Editing a minibinder against CMP-N-acetylneuraminic acid synthetase

The target is CMP-N-acetylneuraminic acid synthetase from Actinomycetota: MNVIAAVFARGGSKGVPDKNQRLFDGRPLVVHAIEQAAACQHVERVIVSTDSEEIAKLARAAGAEVPWLRPESLSGDTAREWDAWRHLLTWLDERGELPDRLLVVPCTAPLRNVGDLQRCVDASLSRDADVVLTVTASHRNPWFNMVTVDDQGFARLVLEPERRIHRRQDAPLTFDVGTVAFVVNPTYVQTADSLYDGTVIAVEVPAERSLDIDTETDLAFAEFLLQRSRHTQTAEAADD

The starting binder is: DKDKDEEEEEEFEEEFEKELEEFLEFLKKRYEEEFEDDGGGDGDLEEIMELLEKDVDRVKDKMYHVFYNELKDDR

The predicted pose of the binder on its target:
Amino acid sequence: MNVIAAVFARGGSKGVPDKNQRLFDGRPLVVHAIEQAAACQHVERVIVSTDSEEIAKLARAAGAEVPWLRPESLSGDTAREWDAWRHLLTWLDERGELPDRLLVVPCTAPLRNVGDLQRCVDASLSRDADVVLTVTASHRNPWFNMVTVDDQGFARLVLEPERRIHRRQDAPLTFDVGTVAFVVNPTYVQTADSLYDGTVIAVEVPAERSLDIDTETDLAFAEFLLQRSRHTQTAEAADD
Amino acid sequence: DKDKDEEEEEEFEEEFEKELEEFLEFLKKRYEEEFEDDGGGDGDLEEIMELLEKDVDRVKDKMYHVFYNELKDDR
Repeated sequence: MNVIAAVFARGGSKGVPDKNQRLFDGRPLVVHAIEQAAACQHVERVIVSTDSEEIAKLARAAGAEVPWLRPESLSGDTAREWDAWRHLLTWLDERGELPDRLLVVPCTAPLRNVGDLQRCVDASLSRDADVVLTVTASHRNPWFNMVTVDDQGFARLVLEPERRIHRRQDAPLTFDVGTVAFVVNPTYVQTADSLYDGTVIAVEVPAERSLDIDTETDLAFAEFLLQRSRHTQTAEAADD
Repeated sequence: DKDKDEEEEEEFEEEFEKELEEFLEFLKKRYEEEFEDDGGGDGDLEEIMELLEKDVDRVKDKMYHVFYNELKDDR
């Protein structure tokens, strides 16, 4: 069984300048993703798709392959990640190197651990699914307390239940989709148009490991959480 | 009078406010280091803190989500 890990990391970013190059715990976000992916069992190669020479240099120094710079058409603010995944998989397929699974490791969730990635890989290899994605439990529910509001201020539940639901515990469980990892069947990605066109399995990851970095304050919060985790471990050992 | 849900809500809100205060202190310390060479930096630091405060309002949803899930996991 063979897994290729991929890190898709464009150069610019609006919320955090050069986000994928920014230091977190003393190392660039892209390097965290590469090292976490490389530590997974069954992962034989880590490939970085980037439009940035600087990210390419960092990635190669961390032991990843950067076989090309990503085409401009796949690097803009409106480019779909799905199309970047297909670009990589098409390139691999043309070389007879298509893996059994593609593990996608986004740079923006650096607090993940290797075990989170490994559970996703294991779930993909053991289950008949086109996609494994990660989720966290949500305190909002589209059948109970999430609404759309139209231009005139009228509200409707995001999803209308067959029976009225008056309390959150009476609604179906809901989860937020996170960016800790995706594991996909390469053939599915090459033939389908989105994650949700096929069979999707969710792997739950605690919210503190699922934090997605969009802004400078998110980055600072991620560092706060890391420091807090280290302090809590020390305090619990000493607390009486 | 009221049920356990109200009491749990108050306890969570107290813990959340504590964590928020700790995070704001963490932010203040890190950004003060950035402005240490500014002789009259009171105005600049205050302006930066105002900008961060707006972003902190947005990140409070992420903080809430993280700490709410910790409470649920502790059952």

All structures and outcomes here are computed, and none has been checked by experiment.

The first mutant carries V59→I and M63→I in the binder's second helix. V59 rests against target T217, D218 and F221, and M63 against F221. If you make these edits, predicted binding goes up. The isoleucines keep the same partners and may fit around F221 more snugly, though neither can be credited alone. Both are carried forward in the best design so far.

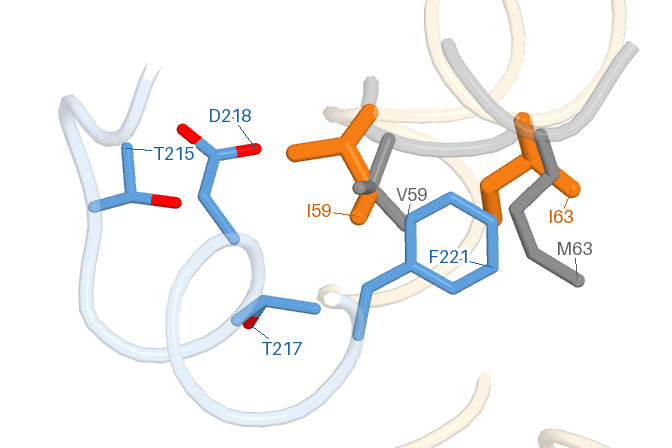
V59→I and M63→I, with old side chains gray, new ones orange, and target T217, D218 and F221 blue. Here and below, any dashes link polar atoms that lie close in one sampled model; only those that persist from model to model count as bonds in the text.

Next come F23→W and N69→S. In the first helix, F23 nestles among target T217, A220, F221 and F224, while N69, in the second, touches target A207 and hydrogen-bonds to the A137 backbone. This variant is predicted to perform far worse than the best design so far. It cannot be placed reliably on the target, leaving no contacts to explain why.

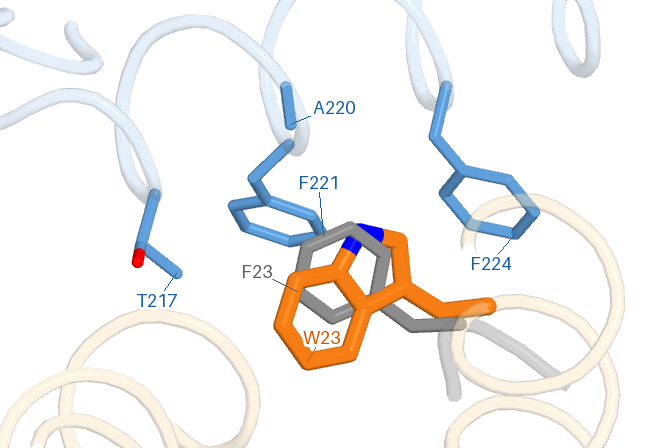
F23→W with target T217, A220, F221 and F224.

E22→D shortens a side chain lying against target F224, and I59→P replaces the isoleucine beside target T217, D218 and F221. In this binder, the pair reduces predicted binding. D22 still reaches F224, but P59 only grazes T217. Proline probably costs packing and may also distort the helix.

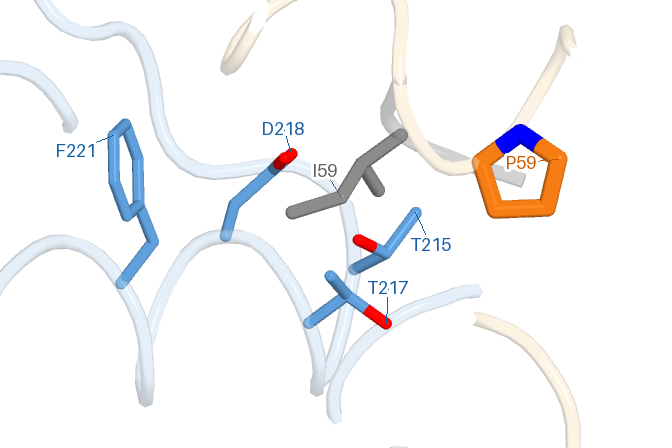
I59→P with target T217, D218 and F221.

R30→L changes a first-helix arginine salt-bridged to target E223, and Y64→F takes the hydroxyl off a second-helix ring touching target H139. The computed call is worse. F64 keeps its contact, whereas L30 merely brushes target A220. The lost charge pair may matter, although the edits are not tested separately.

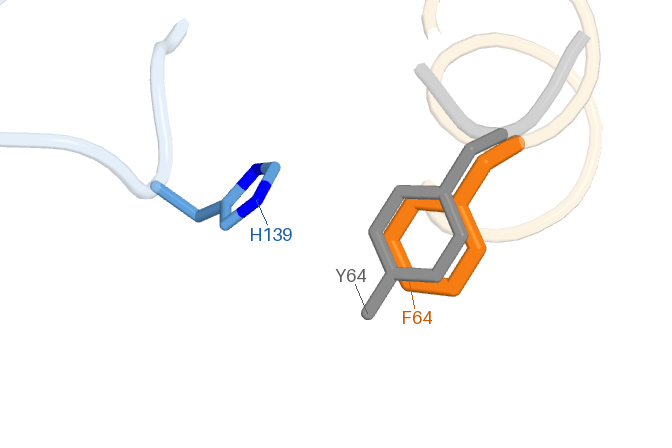
Y64→F with target H139.

E9→K reverses a charge with no steady target partner, and V56→L enlarges a residue that skims target T217. With these installed, the binder is expected to prove inferior. Neither new residue holds a contact. Binder R30 now lies near target R22, which could be repulsive, but binder D55 gains hydrogen bonds, so the cause is unclear.

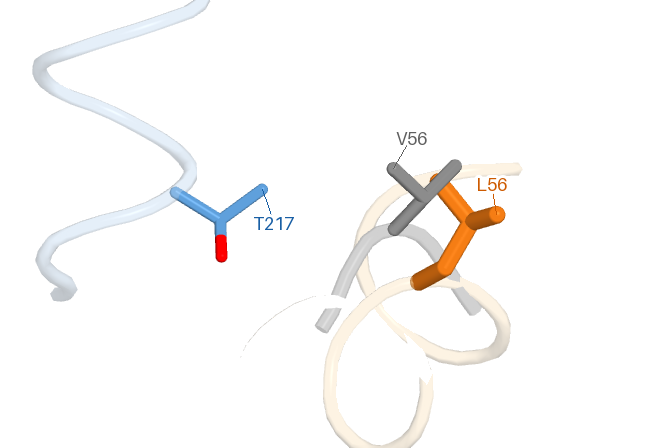
V56→L with target T217.

The next mutant combines E22→I, beside target F224, with K62→M. From the second helix, K62 forms salt bridges with target D214 and D218, hydrogen-bonds to the D212 backbone and touches L211. The predicted binding verdict is much worsened. I22 still meets F224, but M62 contacts only target F221. The likely problem is that methionine offers this acidic patch neither a positive charge nor a hydrogen-bond donor.

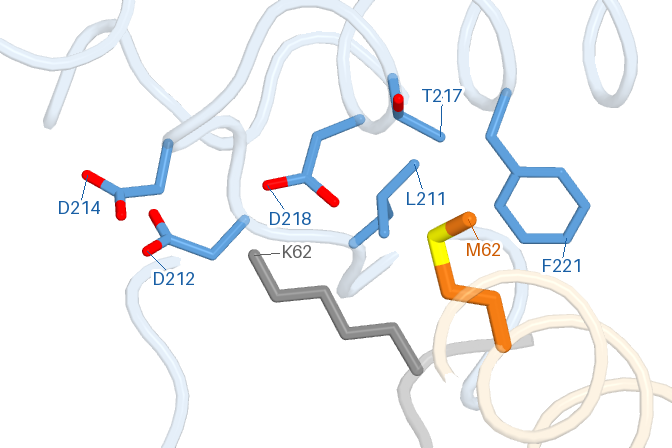
K62→M with target D212, D214, D218 and F221.

K62→R keeps the charge at that same patch, while L27→I alters a residue in light contact with target A220. If you make both edits, modelled binding goes down. R62 retains lysine's partners and adds target F221, but binder I59 loses D218 and F221, and binder F23 loses target T217. The bulkier arginine may disturb nearby packing, though I27, still grazing A220, could contribute.

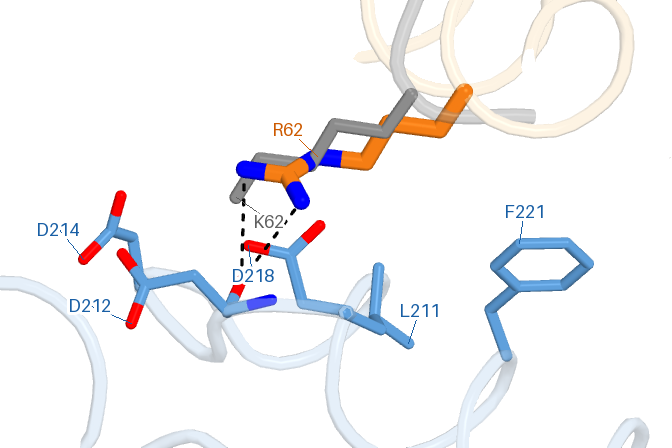
K62→R with target L211, D212, D214, D218 and F221.

I59→V restores the starting residue beside target T217, D218 and F221, and E70→G removes a side chain salt-bridged to target R228. In the prediction, this variant performs far worse than the best design so far. V59 reaches only T217, and G70 has no lasting contact. Thinner packing and glycine's tendency to loosen a helix are both plausible causes.

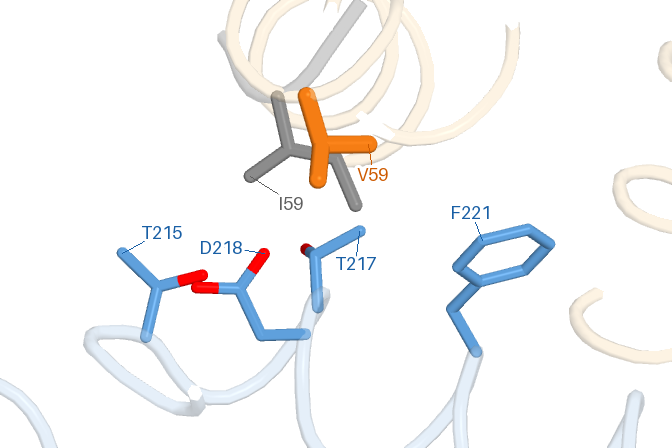
I59→V with target T217, D218 and F221.

F23→W returns, now with V56→H. F23 sits against the target helix bearing T217, A220, F221 and F224, and V56 just reaches T217. Together the edits reduce computed binding. W23 keeps the same neighbors and H56 has no steady partner, while binder K62 loses its bridge to target D214. The larger ring may shift the binder, though histidine could share the blame.

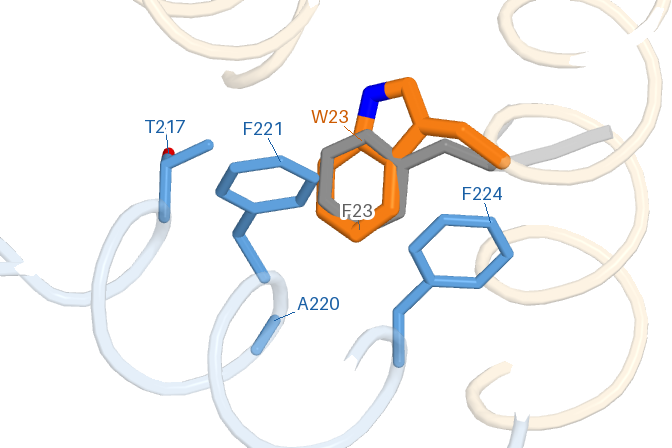
F23→W beside target T217, A220, F221 and F224.

Y64→F, beside target H139, is now paired with V66→H. V66 sits among target A207, E208, F221 and L225. The predicted call is far worse. F64 still touches H139, but H66 loses A207 and F221, and binder K62 again loses target D214. A larger, polar ring probably suits this mostly nonpolar site poorly.

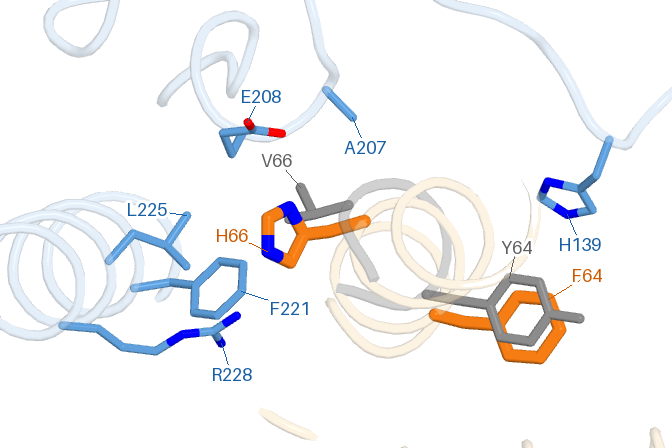
V66→H and Y64→F with target H139, A207, E208, F221 and L225.

L45→D changes a second-helix residue with no steady target contact, and E70→M replaces the glutamate paired with target R228. With these installed, the binder is expected to prove superior. D45 stays out of contact, while M70 gives up the salt bridge and leans on target E208. A neutral, helix-friendly side chain may suit that acidic neighbor, although D45 could help indirectly. Both edits join the best design so far.

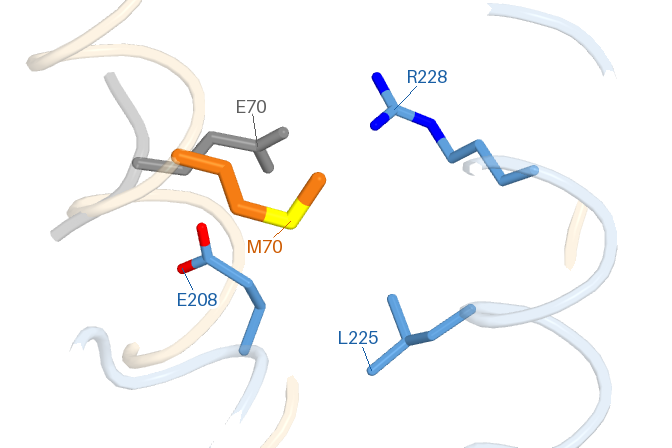
E70→M with target E208, L225 and R228.

E8→A alters a first-helix residue without a regular partner, and H65→S replaces a histidine hydrogen-bonded to the backbone of target A137. The computed binding verdict is steady. A8 makes no lasting contact, and S65 only brushes target A137, H139 and A207, suggesting that the hydrogen bond is dispensable. Neither edit is kept.

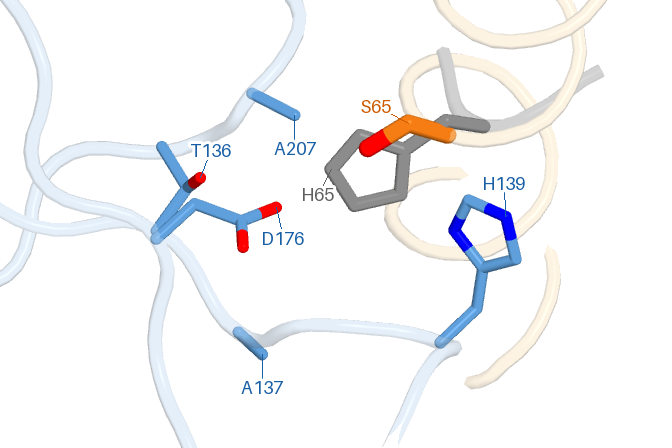
H65→S with target A137, H139 and A207.

Next are E19→L, at a first-helix glutamate salt-bridged to target R228, and N69→T, beside target A207. If you make these edits, predicted binding stays put. L19 lies against R228 and T69 keeps A207. Binder E22 takes over the bridge to R228, which may offset the loss. The pair is set aside.

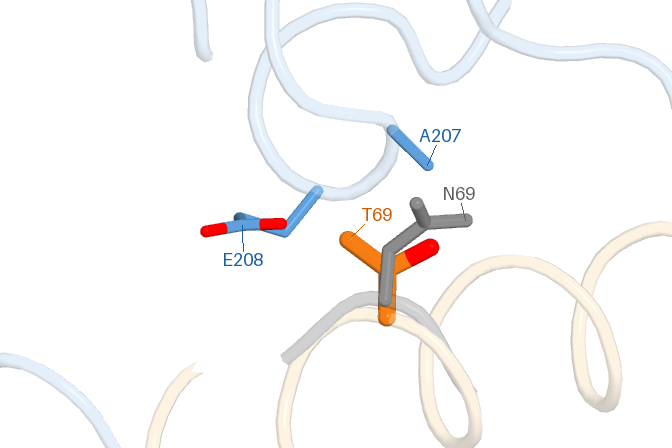
N69→T with target A207 and E208.

Y64→F and H65→S are then combined. In the current design Y64 has no steady target contact, and H65 bonds to the backbone of target A137. This variant is predicted to perform on par with the best design so far, and is not kept. F64 meets target H139 while S65 skims target A207, so this edge of the interface seems tolerant.

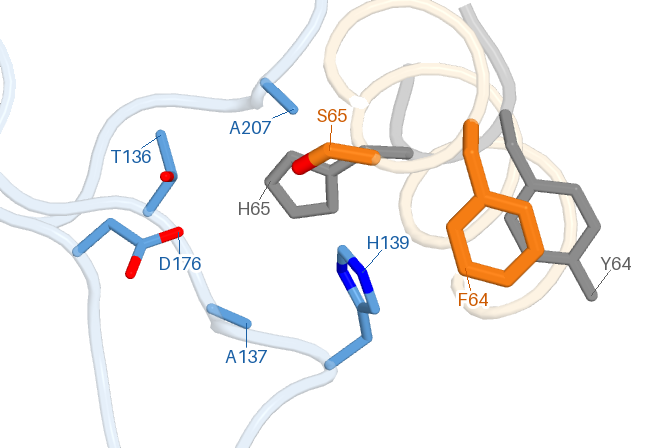
H65→S and Y64→F with target A137, H139 and A207.

L51→R changes a second-helix residue lacking a steady partner, and N69→T revisits the contact with target A207. In this binder, the edits do not appreciably alter predicted binding, and are left out. R51 finds no lasting partner and T69 still touches A207, so the interface probably changes little.

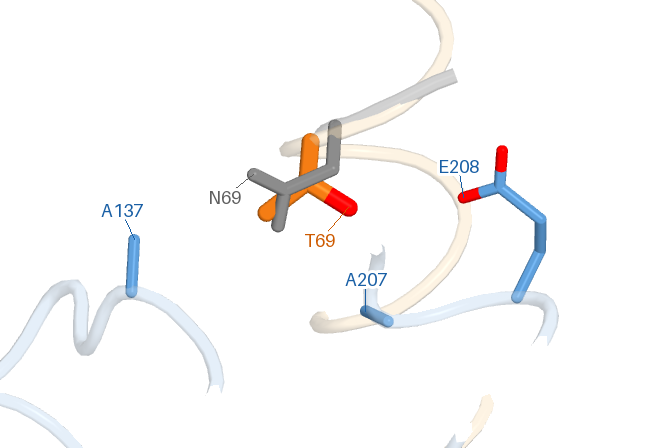
N69→T with target A137, A207 and E208.

The best design overall carries L45→D, V59→I, M63→I and E70→M. Its interface is confidently modelled, and it is predicted to bind far better than the start: DKDKDEEEEEEFEEEFEKELEEFLEFLKKRYEEEFEDDGGGDGDDEEIMELLEKDVDRIKDKIYHVFYNMLKDDR

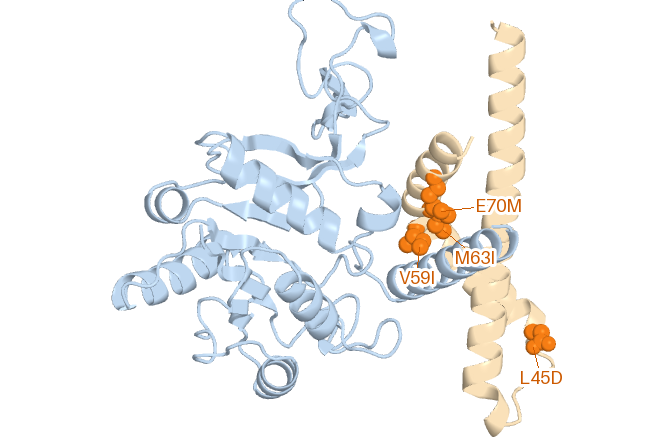
The final complex, with the target pale blue, the binder pale orange and the changed side chains as orange spheres.

Against this target, the predictions favor closely fitted nonpolar side chains along the target helix from T217 to L225. The binder supplies phenylalanines at 23, 26 and 67, isoleucines at 59 and 63, and a small valine at 66. Beside them, the predictions favor lysine at binder position 62 to meet target D214 and D218, and methionine at 70, tested only alongside D45. Binder positions 19, 64, 65 and 69 appear more forgiving, at least for some substitutions.

Since the edits come in pairs, the warnings are inferences. The predictions argue against extra bulk at binder position 23, leucine or histidine at 56, proline or a return to valine at 59, methionine or arginine at 62, histidine at 66, glycine at 70 and probably leucine at 30.